Refining an antibody against an SCP2 sterol-binding domain

The target is an SCP2 sterol-binding domain-containing protein from an Actinomycetes bacterium. Its site is largely helical, with a hydrophobic patch beside a polar loop.

Target sequence: MFVAESAREFFEELPGRIDPGRTRGTTASYRFDVDGAGSWRVELDNGDVRVSESESAAAADCVIQASEDTFMKIVRGEQNPATAYMLGKVKAKGDTGLALRLRDLFA

Starting antibody Fv: VH: EVKLVESGGGLVQPGGSLRLACATSGFTFSNSLMSWVRQPPGKALEWLGFIVILDGEVTTEYSASVKGRFTISRDNSQSSLYLQMNTLRAEDSATYYCAREDGELGPFLQYWGQGTLVTVSA VL: DIVMTQSPSSLAVSAGEKVTMNCKSSQSLYNSLFGMPFLAWYQQKPGQSPKLLIYWADRRASGVPDRFTGSGSGTDFALTISSVQAEDLAVYYCKQATIKSTFGGGTKLEIK

Co-folded model of the target and the binder:
Amino acid sequence: MFVAESAREFFEELPGRIDPGRTRGTTASYRFDVDGAGSWRVELDNGDVRVSESESAAAADCVIQASEDTFMKIVRGEQNPATAYMLGKVKAKGDTGLALRLRDLFA
Amino acid sequence: EVKLVESGGGLVQPGGSLRLACATSGFTFSNSLMSWVRQPPGKALEWLGFIVILDGEVTTEYSASVKGRFTISRDNSQSSLYLQMNTLRAEDSATYYCAREDGELGPFLQYWGQGTLVTVSA
Amino acid sequence: DIVMTQSPSSLAVSAGEKVTMNCKSSQSLYNSLFGMPFLAWYQQKPGQSPKLLIYWADRRASGVPDRFTGSGSGTDFALTISSVQAEDLAVYYCKQATIKSTFGGGTKLEIK
């Protein structure tokens, strides 16, 4: 199902891939700082999903940081995200408990 | 089907060296965290170390008991994992297992080989 | 290094009984990113390789019967078998899965 070749392509396709039923009950903002590619903001508002390109200083409830190579391997299922986090290749700031919601949403 | 098969065990003198191999199939080997674990006869399991490739870099970690004496390496073209053991001691006698994480569960060892026995004896 | 302490070292029970075995880590295994502890349980039957039984402290691996239940958080963890079967004869190991992993000393379960 996933065929994106870059982080930009992934985030451009993301609003169409997220099931609105899975976002009900969740109001949160995420920023993804993908080194070498850019930053993106994903806003969840009780069933509404908005994805936009973001400035790296923009505030969000949860900030996820990784290189583009690591990010793309994770979204392609080629890299275990817990292993990447354990090795320091994925970093999270803010309300990191929100990261669990991303697994459910991107499934 | 995921398969891991260890080989290279045997009898070796103290101070000697031995190289173990773990042949793998059924998954993309290059992206997997692979581990070595040993078990002396009648004793508990002991984690020895892991190897993983991430961001084009090989990352290894070792237990304190073997660091500096053992080296973990891999050959992705042969889908193989290796354990080079130098300066062997009697307490290194054990069954040696290779093990692999599953890509979705976390850094937990889902797949195990059947083990290869190393005996260090004068 | 994180020390993993298992208790008891061995126990013997009759088939059908409930057992609980314990595992304590010297440091918290909780992580806020995943909301789950870096802890697993492994089962090793006589003459066999270890088998992953429980991951993330309370998730059963594929094919593991629901009589096996993992629990705990932080530093104190338990494995419970609600109705022991003869095939559960094994040594059970907990293992923390941080960057320098360590196993506990094992709990040997006998059926008597």

Binder residues are marked HC (heavy chain) or LC (light chain) and numbered sequentially along each chain; unmarked residues are the target's. Each trial changes the template, the best design so far. All structures and outcomes come from computation, with no experimental measurement.

1. Problem: HC Gly106 hydrogen-bonds through its backbone to Asn80, and LC Phe34 rests on Ala82 and Tyr85. Judge the HC G106F, LC F34G variant: does predicted binding drop? Solution: Yes, steeply. No reliable pose emerges, so contacts cannot explain it. Crowding the HC loop or losing the LC ring could be responsible.

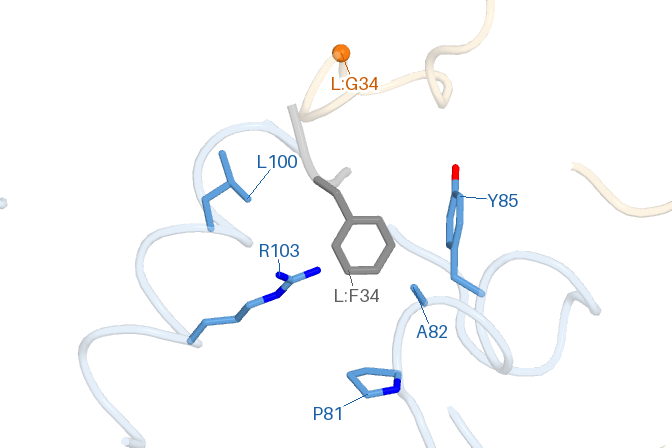
LC F34G, overlaid on the template's pose near Ala82 and Tyr85, with the old side chain gray, the new orange and target residues blue. Dashes in these pictures mark polar contacts in a single prediction; only those that persist from model to model count as bonds in the text.

2. Problem: HC Leu54 touches Gln79 and Lys89, while HC Asp55 hydrogen-bonds to Ser67 and Thr70 near the like-charged Asp69. Any binding penalty from HC L54W with HC D55Y? Solution: Yes, a predicted penalty. The tryptophan adds Lys73, Leu87 and a hydrogen bond to Gln79; the tyrosine turns to Lys73 and bonds to Glu78. These gains may not repay losing the aspartate's bonds and rearranging those to Asn80.

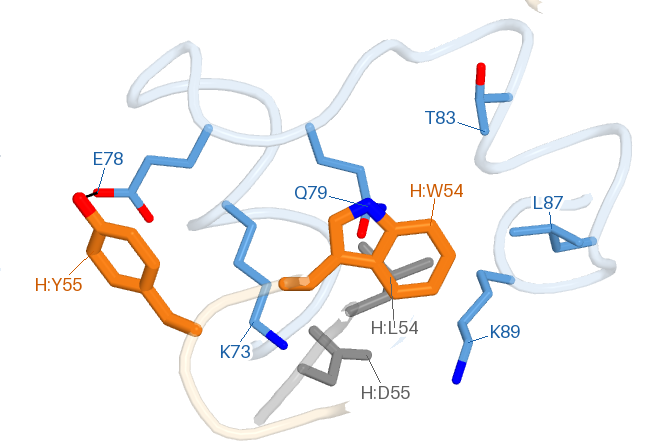
HC L54W and HC D55Y near Lys73, Glu78 and Gln79, with the template overlaid on the new pose.

3. Problem: HC Leu33 lies against Thr83, and LC Phe34 against Ala82 and Tyr85. Do HC L33R and LC F34H cost us anything in binding? Solution: Yes, predicted binding weakens. The arginine hydrogen-bonds to Thr83, but the histidine only grazes Thr96, the pose shifts, and HC Phe50 leaves Met86 and Leu87. More polar side chains may suit this hydrophobic patch poorly.

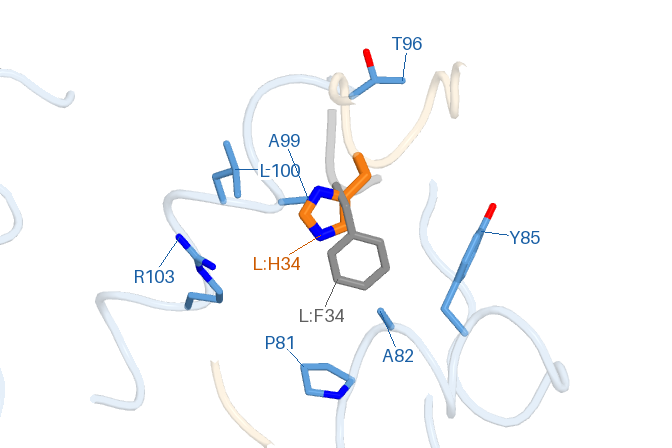
LC F34H with Ala82, Tyr85 and Thr96.

4. Problem: HC Asp55 bonds to Ser67 and Thr70 beside the negative Asp69. Could you assess whether HC D55Y alone makes a better or a worse binder? Solution: A worse binder, by prediction. Its pose is too uncertain to read, but the aspartate's hydrogen bonds plausibly outweigh the nearby repulsion.

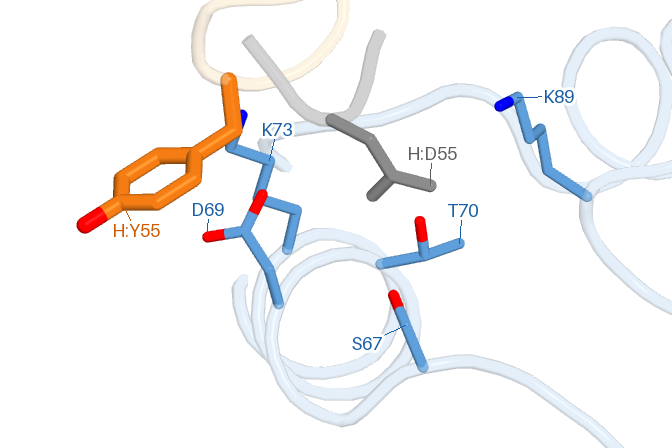
HC D55Y, overlaid on the template's pose near Ser67, Asp69 and Thr70.

5. Problem: LC Trp56 contacts Ala82. If the binder carried LC W56T, would binding get stronger? Solution: No, it is expected to stay about the same. Threonine makes no lasting contact, but LC Phe38 settles against Ala82 and Met86, perhaps compensating for the missing ring. The template keeps its tryptophan.

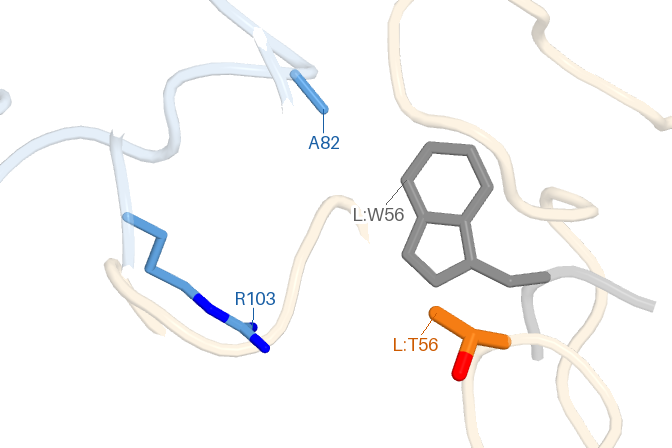
LC W56T with Ala82 and Arg103.

6. Problem: HC Gln110, in CDR-H3, has no stable contact with the target. Judge the HC Q110D variant: does binding drop? Solution: No, predicted binding climbs, and this becomes the template. The aspartate makes no stable contact either, yet new hydrogen bonds join HC Glu101 and HC Gly103 to Asn80, and HC Asn31 to Glu78. The benefit seems indirect, possibly through the loop's shape.

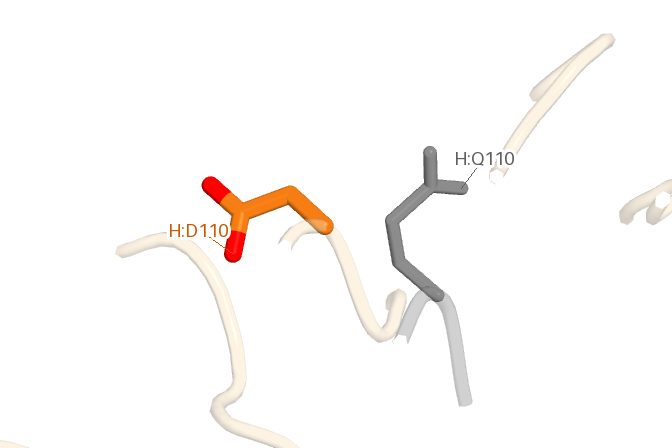
HC Q110D, with no target residue near enough to draw.

7. Problem: HC Glu104 touches Gly77; LC Leu33 touches Tyr85, Ala92 and Ala99; LC Ile99 touches Met86 and Leu87. Any binding penalty from HC E104R, LC L33I and LC I99L? Solution: None; it's a predicted bonus, and all three enter the template. The arginine keeps Gly77 and hydrogen-bonds to the Arg76 backbone. LC Ile33 meets Tyr85 and Thr96, while LC Leu99 retains both partners. Arginine can donate a bond that glutamate cannot, which may help, though no change is isolated.

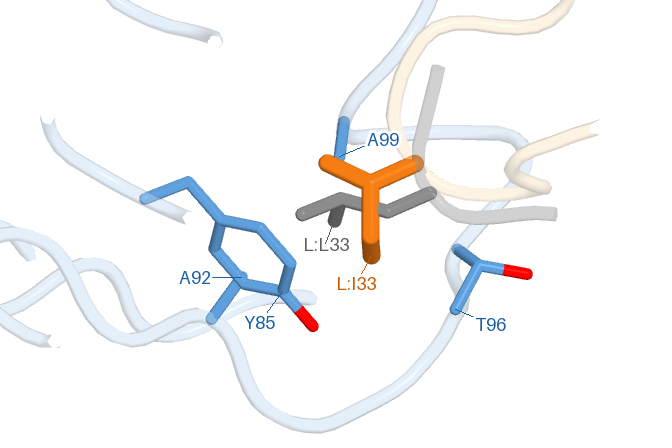
LC L33I with Tyr85, Ala92, Thr96 and Ala99.

8. Problem: HC Pro107 nestles against Ala82 and Met86. Does HC P107T cost us anything in binding? Solution: Yes, much predicted binding is lost. Threonine keeps only Met86, HC Arg104 loses its bond to Arg76, and packing lapses between HC Glu101 and Thr83 and between LC Trp56 and Ala82. Proline's rigid ring probably holds CDR-H3 in a shape its neighbours depend on.

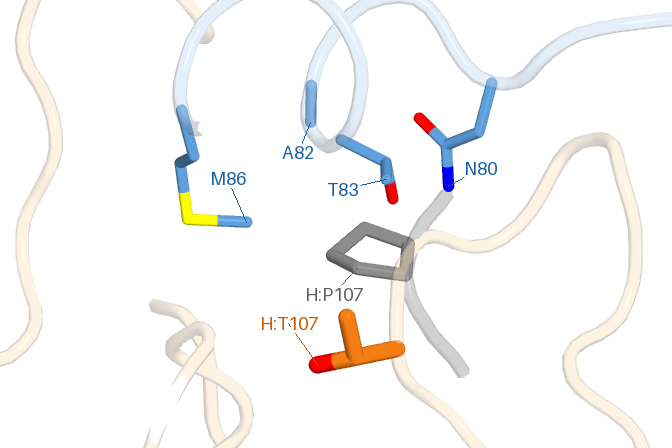
HC P107T with Ala82, Thr83 and Met86.

9. Problem: HC Arg104 engages Arg76 and Gly77, and LC Leu99 meets Met86 and Leu87. LC Phe34 covers Pro81, Ala82 and Tyr85, its backbone bonding to the target's Arg103. Would HC R104S, LC F34M and LC L99Y make a better or a worse binder? Solution: A far worse one, as modelled. Serine has no steady partner, methionine keeps only Ala82, and tyrosine only Met86. Contact thins at all three positions, so each may contribute.

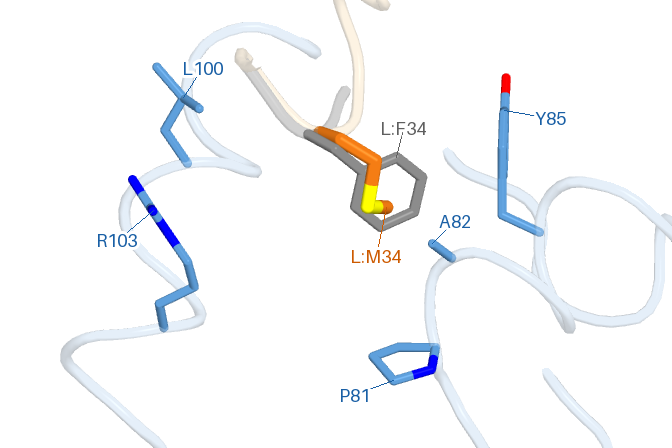
LC F34M with Pro81, Ala82 and Tyr85.

10. Problem: HC Phe50 now just brushes Leu87, HC Arg104 engages Arg76 and Gly77, and LC Asn31 skims Tyr85. With HC F50Y, HC R104Y and LC N31M, would binding get stronger? Solution: No, computed binding stays about the same, and the template stands. HC Tyr50 remains marginal, HC Tyr104 switches to packing and backbone bonding with the target's Arg103, and LC Met31 lies on Tyr85 and Met86. These gains may simply balance the arginine's lost contacts.

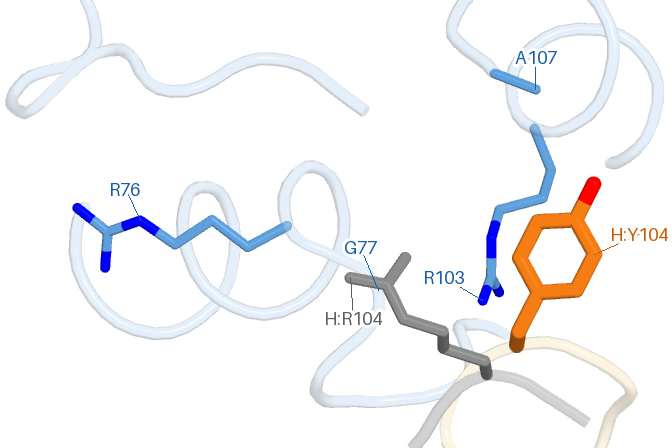
HC R104Y with the target's Arg76, Gly77 and Arg103.

11. Problem: HC Thr28 has no regular partner, while HC Leu54 sits among Thr70, Gln79, Ala84 and Lys89. Judge the HC T28D, HC L54M variant: does binding drop? Solution: No, it is predicted to climb, and both changes join the template. Methionine trades Thr70 for Thr83 and Leu87, and the backbones of HC Asn31 and HC Ile53 bond to Gln79. Since the aspartate lands near the like-charged Glu78, the flexible methionine's fit seems the likelier cause, but neither change is tested alone.

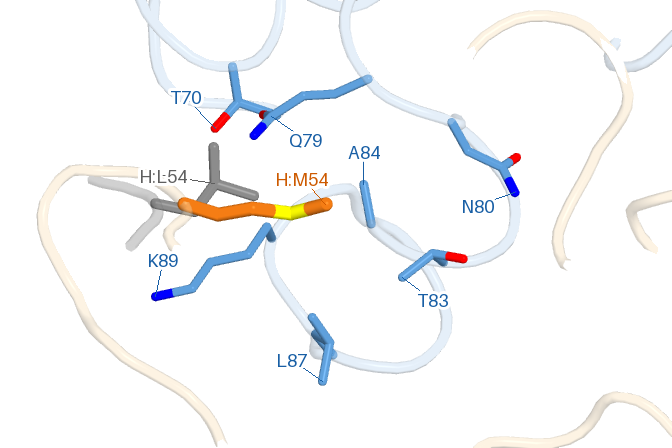
HC L54M with Gln79, Thr83, Ala84, Leu87 and Lys89.

12. Problem: HC Leu33 now scarcely reaches Thr83, and HC Asp55 still bonds to Ser67 and Thr70. Any binding penalty from HC L33P with HC D55Y? Solution: Yes, a large predicted penalty. Proline remains peripheral, tyrosine leans on Asp69 without the aspartate's bonds, and the backbone bonds to Gln79 disappear. This fits the earlier cost of HC D55Y alone; proline may also distort CDR-H1.

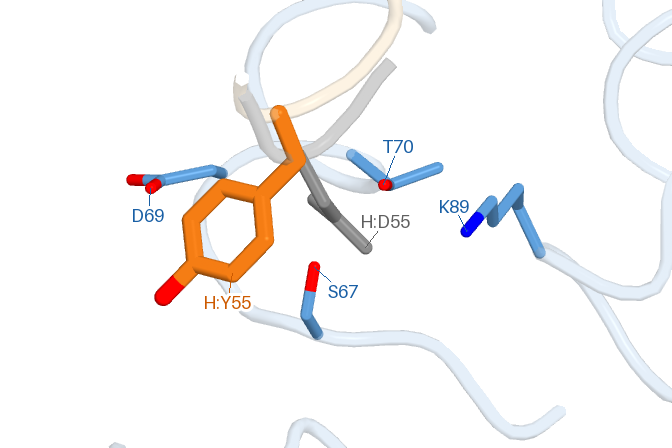
HC D55Y with Ser67, Asp69 and Thr70.

13. Problem: HC Glu101 hydrogen-bonds to Asn80 and Thr83, and LC Phe34 spans Pro81, Ala82 and Tyr85. Do HC E101Q and LC F34V cost us anything? Solution: Yes, modelled binding falls sharply. Glutamine merely brushes Thr83 and Met86, and valine reaches only Tyr85. The amide may be a poorer hydrogen-bond acceptor here than the carboxylate, and valine too small to replace the ring.

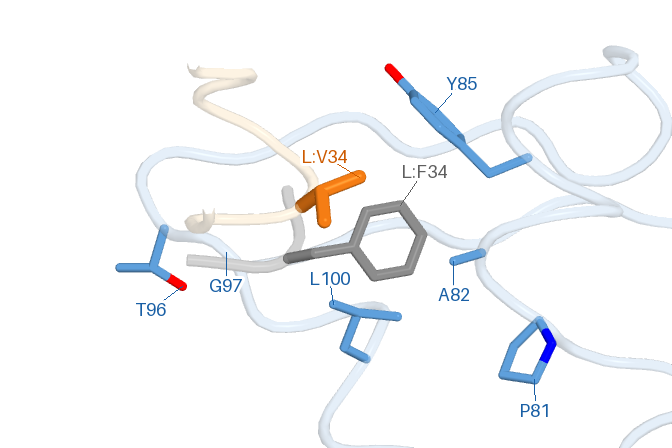
LC F34V with Pro81, Ala82 and Tyr85.

14. Problem: HC Asp102 lightly touches Asn80, and LC Leu99 rests on Met86 and Leu87. Could you assess whether HC D102N with LC L99W makes a better or a worse binder? Solution: A worse binder is predicted. Both positions keep their partners, though HC Asn31 loses its backbone bond to Gln79. The contacts explain little; tryptophan may be too bulky.

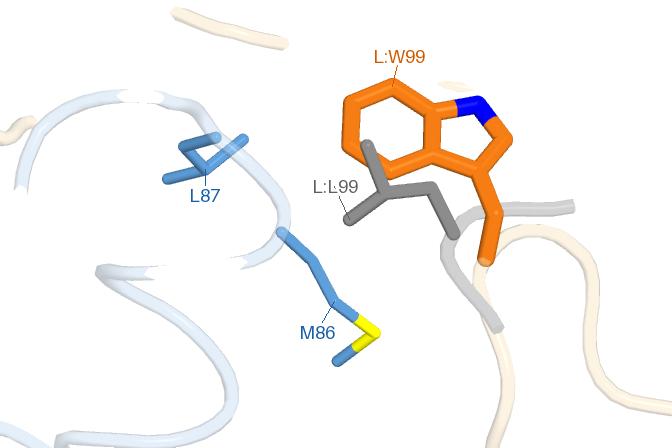
LC L99W with Met86 and Leu87.

15. Problem: HC Asn31 bonds to Lys73 and Gln79 and touches Glu78. HC Met54 lies among Gln79, Thr83, Ala84, Leu87 and Lys89, while LC Tyr30 has no consistent contact. With HC N31A, HC M54W and LC Y30Q, would binding get stronger? Solution: No, it is expected to weaken greatly. Alanine retains only the backbone bond to Gln79, tryptophan meets methionine's partners, and glutamine stays unengaged. HC Ile53 also loses its bond to Gln79. Removing the asparagine's contacts or crowding CDR-H2 could explain the fall.

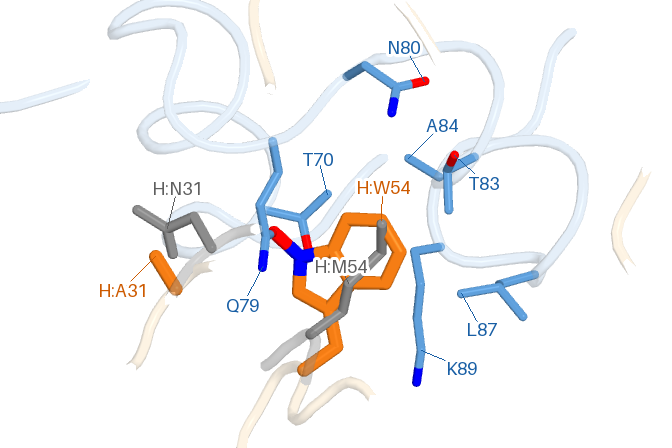
HC M54W and HC N31A with Gln79, Thr83, Leu87 and Lys89.

16. Problem: HC Gly103 skims the stretch from Gly77 to Pro81. Judge the HC G103Q variant: does binding drop? Solution: No, predicted binding holds steady, and the template is unchanged. Glutamine bonds to the Glu78 backbone and pairs backbones with Asn80, but HC Glu101 loses its bond to Asn80 and HC Asn31 its bond to Gln79. The exchange appears roughly even.

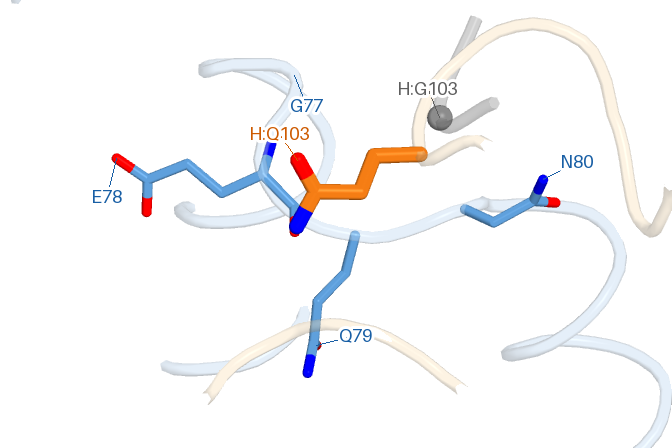
HC G103Q with Gly77, Glu78, Gln79 and Asn80.

The best design comes from trial 11 and carries HC T28D, L54M, E104R and Q110D with LC L33I and I99L. It is predicted to bind far better than the start, with a confidently modelled interface.

Final sequence: VH: EVKLVESGGGLVQPGGSLRLACATSGFDFSNSLMSWVRQPPGKALEWLGFIVIMDGEVTTEYSASVKGRFTISRDNSQSSLYLQMNTLRAEDSATYYCAREDGRLGPFLDYWGQGTLVTVSA VL: DIVMTQSPSSLAVSAGEKVTMNCKSSQSLYNSIFGMPFLAWYQQKPGQSPKLLIYWADRRASGVPDRFTGSGSGTDFALTISSVQAEDLAVYYCKQATLKSTFGGGTKLEIK

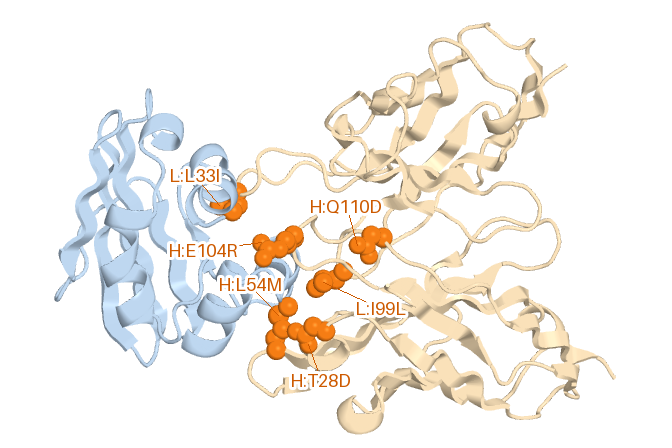
The final complex, with the target pale blue, the binder pale orange and side chains that differ from the start as orange spheres.

What does this target want from a binder? Across the hydrophobic patch from Pro81 to Leu87, the predictions favor well-fitted nonpolar side chains: a phenyl ring at LC 34, proline at HC 107, aliphatic residues at LC 33 and LC 99, and methionine at HC 54. Along the polar edge, they favor hydrogen-bonding partners: HC Asp55 for Ser67 and Thr70, HC Glu101 for Asn80 and Thr83, and HC Asn31 for Lys73. HC Arg104 reaches the Arg76 backbone, though a variant with tyrosine there fares comparably. HC Asp110 apparently helps indirectly, while LC 56 and HC 103 tolerate the changes tried.

The clearest things to avoid are tyrosine at HC 55 and threonine at HC 107, each of which lowers predicted binding alone. Replacing LC Phe34, HC Asn31, HC Leu33 or HC Glu101, or placing large aromatics at HC 54 or LC 99, also looks unfavorable, although that evidence comes only from combined changes.